The target was a transglycosylase SLT domain-containing protein from Alphaproteobacteria: MIGRCRVTLLAGGFASMLSVQGTAVYGVARNGDMLRAETAIDQCIRRADSGRPWLTQTLRALRRQEGGWIGAEVRNRDGSVDLGPMQVNSWWVPRIARLTKRSEAQVRSWLRDDACFNVDAARWIFLSALHDERDFWRAVGIYHSPTGWRQMQYAKGIALIMANDRWAPLGPRARAN

The starting design was a 71-residue minibinder: MEEFDFESDDEFILFVHFQFMIIILSEVKDKDDEKSKKIRKKLKKIIKKVRAGKSSADEIRKDMKEILKLL

The predicted pose of the binder on its target:
């Protein structure tokens, strides 16, 4: 499951984005590069939903709130880092490594640089929380933080995103229900 | 994993916003400040309408934005 999107991105999409990096000469992505990266991330999200449009909408809202990007490594005050487009916390690295039977170094690298691996990890984190809590908004809050007041602040942000966005159908699956 | 299944995007939007409004109501139910009283009054009116089946996804989006502005 997790490795499927990684192979696609590493073999084609990631290499293509690297080839075009010449147009982002001074470390600032050009409009074309940003659009290609955003398209790749959204394709990973649509693939991760497994035919559940509500999950696609949820992952898009989480991504918009997190504001990450391919290659992101954002340091937190506690020494952990948030990795990639969905800002997956490095606390998950040893846990995902155990689950996937991969080294922590490989998992950290994939979370940072492989958009679909990152999205799949975020999906797994959210769905695991949803399974445990049986509450959509608790799962949203837990995705961000184990701290209750931070969970509510985050959930308010997601609620606002969902209230403001009239998302067009995400493809054929969005209409099937 | 627990399965969430919705027949439409509108059904999902109604569900998640309604649930969040219940959560907000719980957070303000015993507070006596004027802001909380205003939020509580608005939420009770919205929740009653939704439970009666008289709210659309577009209406609940608008209602949610109004509530979040008061927070």

The site was mostly helical, with an aromatic stretch (target W54, F136 and W137) beside a helix running from target M152 to N164. The binder covered it with its N-terminal loop and helices 1 and 3. All structures and binding effects described here were computed, and none was measured. Each step was compared with the best design so far, called the parent sequence. Residues belong to the binder unless marked as the target's.

## Step 1: H17F and D58E

H17, on helix 1, rested against target A159, M162 and A163, while D58, on helix 3, formed a salt bridge with target R166. Predicted affinity was essentially unchanged, and the parent sequence stayed. F17 kept those contacts and also reached target W137, but E58 found no steady partner and D9 lost its hydrogen bond to target Q57. The gains and losses may have cancelled.

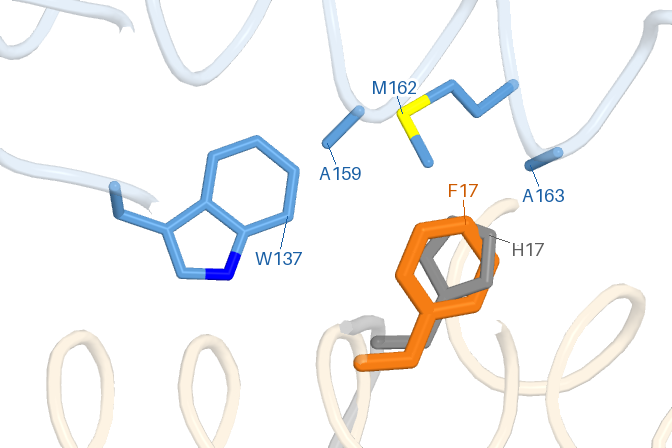
H17F beside target W137, A159, M162 and A163, with the old side chain in gray, the new one in orange and target residues in blue. Here and below, any dashes link polar atoms that lie close in one sampled model; a bond that most other predictions lack is treated as absent in the text.

## Step 2: S8D, D9H and F12A

S8, in the N-terminal loop, had no steady contact. On helix 1, D9 hydrogen-bonded to target Q57, and F12 sat among target W54, Q57, F136 and M162. The calculation strongly disfavored this variant and could not place it reliably on the target. Alanine would leave most of the ring's space empty, a plausible cause, although the other substitutions may have contributed.

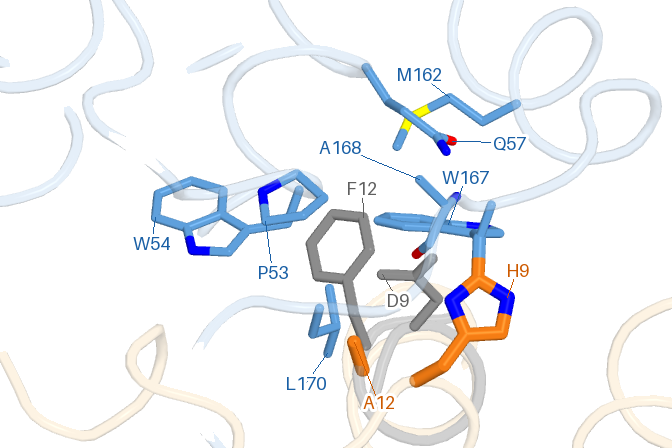
D9H and F12A near target W54, Q57, M162 and W167.

## Step 3: E2Y, E7R and F12M

In the N-terminal loop, E2 grazed target H131 and R134, and E7 had no lasting partner. F12 occupied its largely hydrophobic pocket. Predicted affinity was far lower, and no dependable binding mode emerged. Flexible methionine may be a poor stand-in for a flat ring between aromatics, but removing two negative charges confounded the comparison.

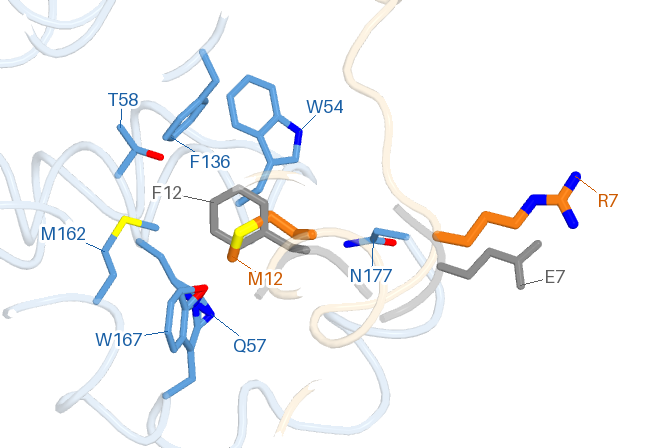
F12M and E7R, with target residues including W54, Q57, F136 and M162.

## Step 4: V16I and R61N

V16, on helix 1, touched target F136 and W137 and made a backbone hydrogen bond with the latter. R61, on helix 3, lay against target A163, close to the like charge of target R166. The pair was predicted to stabilize the complex and became the parent sequence.

I16 kept valine's contacts and added target M162. N61 still touched target A163, without the charge pairing, while the D9 hydrogen bond disappeared. Either substitution could have supplied the gain.

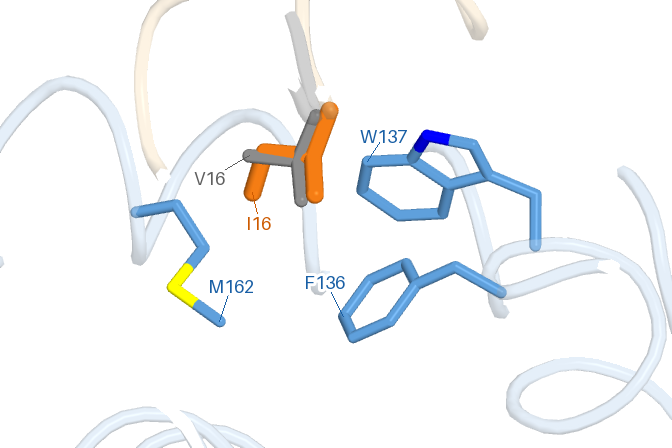
V16I against target F136, W137 and M162.

## Step 5: F20M and K42L

F20, on helix 1, contacted target W137, M152, A155, K156 and A159. K42, on helix 2, made no steady contact. Predicted affinity was higher, and both substitutions were carried forward.

M20 touched the same five residues, and L42 stayed off the interface. E27 traded its contact with target M152 for a salt bridge to target K156. I23 gained target M152, M1 gained target L127, and H17 lost target M162. Methionine's flexibility may have let its neighbors settle differently, though an effect of L42 on the binder's fold could not be excluded.

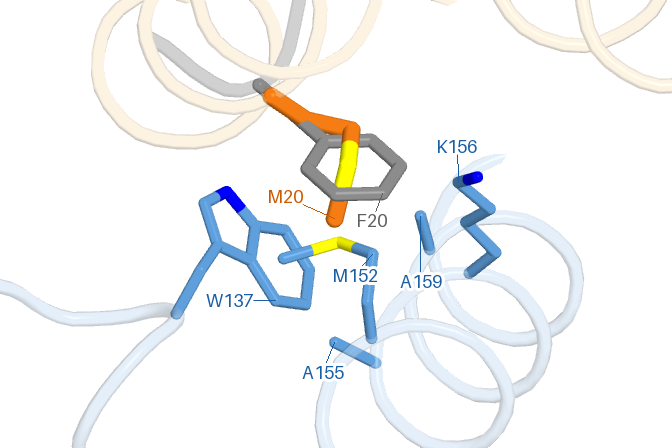
F20M among target W137, M152, A155, K156 and A159.

## Step 6: F12I, H17Y and D58Y

F12 was still in its pocket, H17 touched target A159 and A163, and D58 now only brushed target W167. The three substitutions were predicted to destabilize the complex severely, leaving its geometry uncertain. Branched isoleucine probably could not reproduce the ring's shape, though the two added tyrosines might also have crowded the interface.

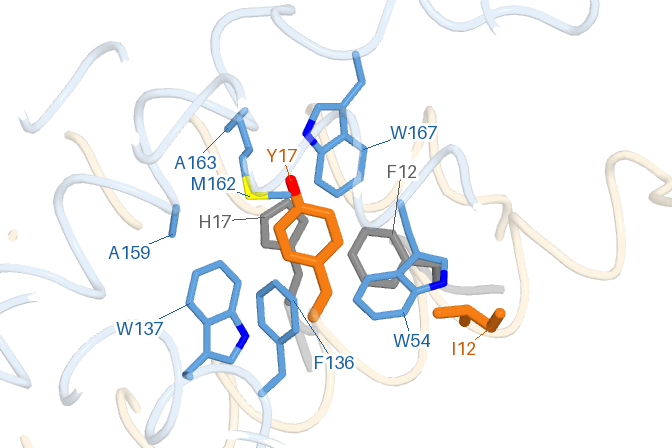
F12I and H17Y with target W54, F136, W137, A159, M162 and A163.

## Step 7: F12A and Q19G

This step shortened F12, the partner of target W54 and F136, along with Q19, a helix 1 residue that only skimmed target W137. Predicted affinity fell sharply, with no trustworthy placement of the binder. An emptied pocket was again a likely reason, and glycine may also have weakened the helix.

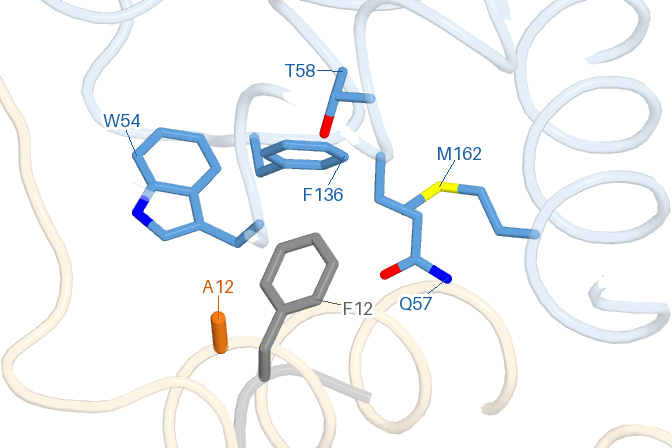
F12A facing target W54, Q57, T58, F136 and M162.

## Step 8: I16V and E27L

I16 touched target F136, W137 and M162, and E27, further along helix 1, held the salt bridge to target K156. This combination was heavily disfavored by the calculation, so the parent sequence stood.

V16 lost target M162, and L27 leaned on target M152. M20 and L71 also lost touch with target K156. Since leucine cannot pair with a charge, the disruption around that lysine seemed the likelier cause.

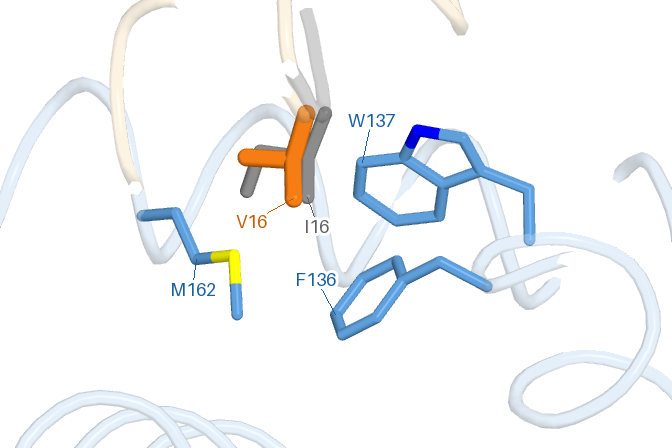
I16V next to target F136, W137 and M162.

## Step 9: M20F, I23T and L68Q

M20 lay between target W137 and the helix bearing target A155, and I23 touched target W137 and M152. L68, on helix 3, covered target K156, A159 and L160. Predicted affinity was much lower, and the model could not settle on a complex. The starting design had accommodated F20, so making two hydrophobic contacts polar was the more plausible explanation.

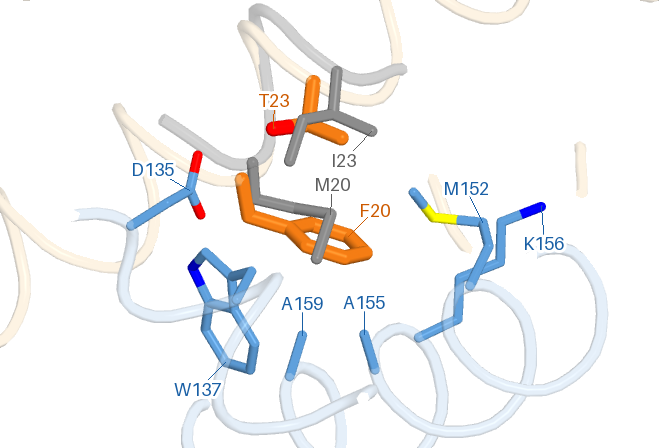
M20F and I23T near target W137, M152, A155, K156 and A159.

## Step 10: M1N and F12N

M1, at the N-terminus, lay against target L127 and H131, and F12 filled its usual pocket. The calculation strongly disfavored the two asparagines and gave no credible arrangement. A small polar amide probably suited that pocket poorly. Every F12 replacement had fared badly, though always alongside other substitutions.

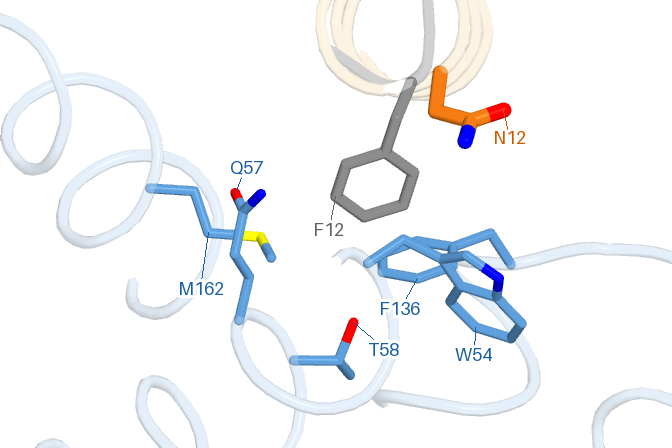
F12N, overlaid on the parent's pose, with target W54, Q57, F136 and M162.

## Step 11: F4K, F6Y and M20A

In the N-terminal loop, F4 touched target W54 and L130 and made a backbone hydrogen bond with the tryptophan, which F6 also contacted. M20 still had its five partners. These substitutions were predicted to destabilize the complex greatly, and the binder's position was unresolved. Lysine put a charge at a hydrophobic contact and alanine removed much of another, so either could have been responsible.

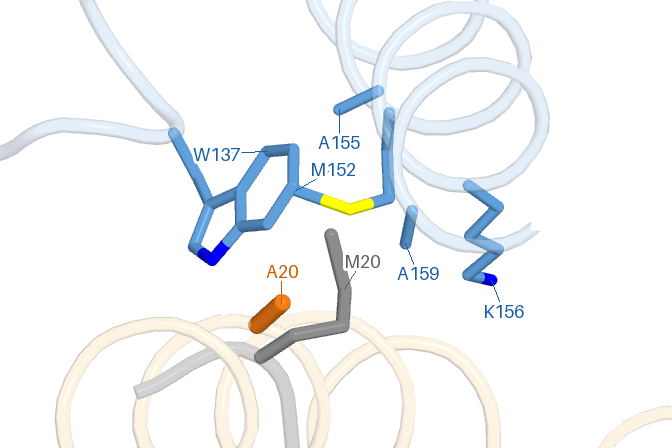
M20A, superimposed on the parent's pose, with target W137, M152, A155, K156 and A159.

## Step 12: E27F and K62L

E27 was paired with target K156, whereas K62, on helix 3, had no steady contact. Predicted affinity dropped a long way.

The binder shifted, with F27 against target M152 and L62 still unengaged. Q19, N61 and K65 gained hydrogen bonds, but F12 lost target Q57 and H17 lost target A159 and A163. The new bonds apparently did not make up for the missing salt bridge and disturbed packing.

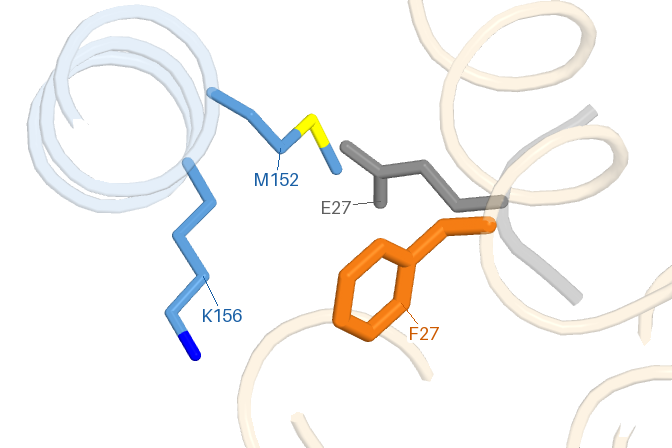
E27F beside target M152 and K156.

## Step 13: I16V, F18H and N61K

I16 contacted target F136, W137 and M162, and N61 touched target A163. F18, on helix 1, had no steady partner. The calculation favored this set, which became the parent sequence.

V16 gave up target M162, H18 stayed off the interface, and K61 kept target A163. F4 gained target R134, while M64 lost target A159. These contacts did not explain the improvement. Still, valine's success here pointed to E27L as the trouble in step 8, and lysine's showed that position 61 could tolerate a positive charge.

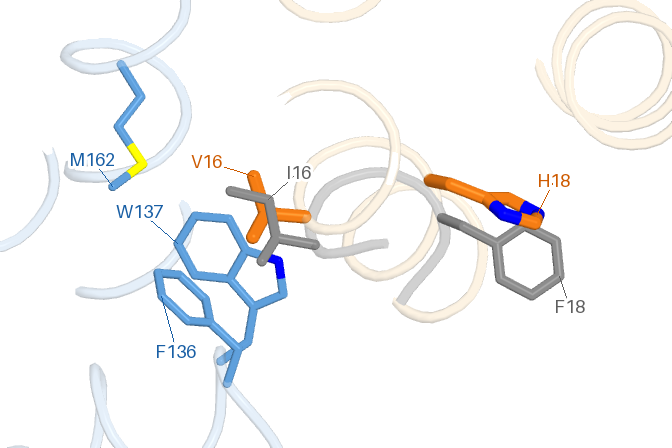
I16V and F18H, shown with target F136, W137 and M162.

## Step 14: L14I, S26E and D32K

L14 and S26, on helix 1, and D32, in a loop, all lacked steady target contacts. Predicted affinity hardly moved, and the parent sequence was kept. The new residues also stayed clear of the target, which probably explained the tolerance, although F4 lost target R134.

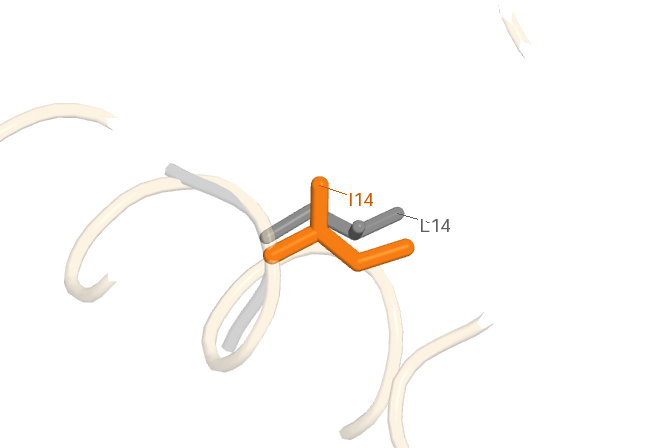
L14I, with no target residue near enough to be drawn.

## Step 15: E27M and L71F

E27 bridged to target K156, and the C-terminal L71 rested against the same lysine. The pair was predicted to destabilize the complex and was not kept.

M27 touched target M152, F71 only grazed target K156, and K61 gained a salt bridge to target D165. Weaker engagement of the target lysine was the likely cost, as with the other hydrophobic replacements of E27.

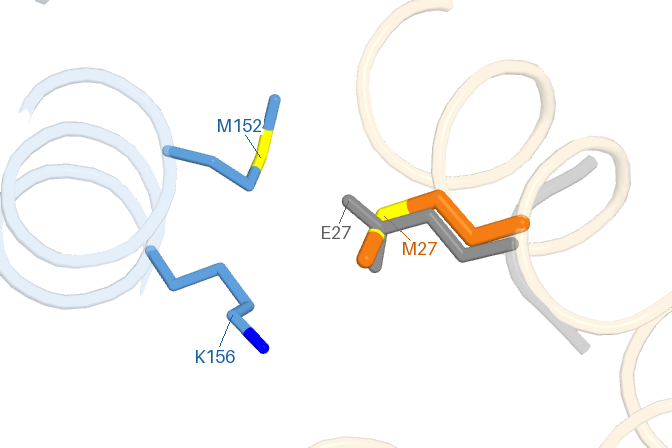
E27M near target M152 and K156.

## The resulting design

The best design came from step 13: MEEFDFESDDEFILFVHHQMMIIILSEVKDKDDEKSKKIRKLLKKIIKKVRAGKSSADEIKKDMKEILKLL

It differed from the start by F18H, F20M, K42L and R61K, and was strongly favored over it by the calculation, with a confidently modelled interface.

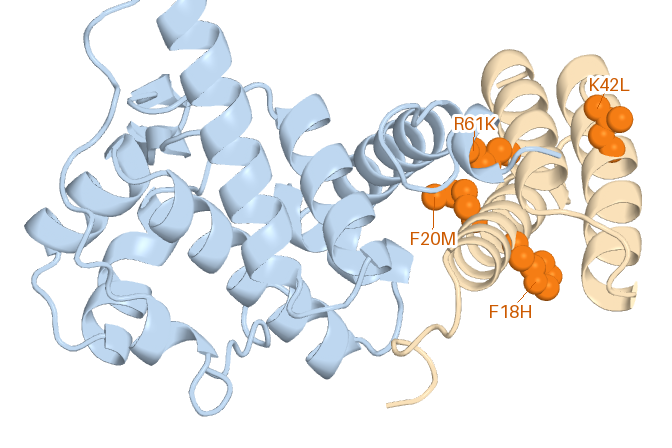
The whole final complex, with the target in pale blue, the binder in pale orange and side chains that differ from the start as orange spheres.

## What this target wants

The predictions favored a hydrophobic core along helix 1: phenylalanine at 12 against target W54, F136 and M162, valine or isoleucine at 16 against target F136 and W137, and methionine at 20, with I23, around target W137 and M152. F4 and F6 covered target W54 on one flank, and L68 covered target K156, A159 and L160 on the other. At the edge, the predictions favored glutamate at 27, paired with target K156. Positions 17 and 61, and several away from the interface, allowed more variety.

The calculations argued against replacing F12, making position 27 hydrophobic, or putting small or polar residues at the main hydrophobic contacts. Because substitutions always came in groups, these preferences were inferences, best supported by the repeated results at positions 12 and 27.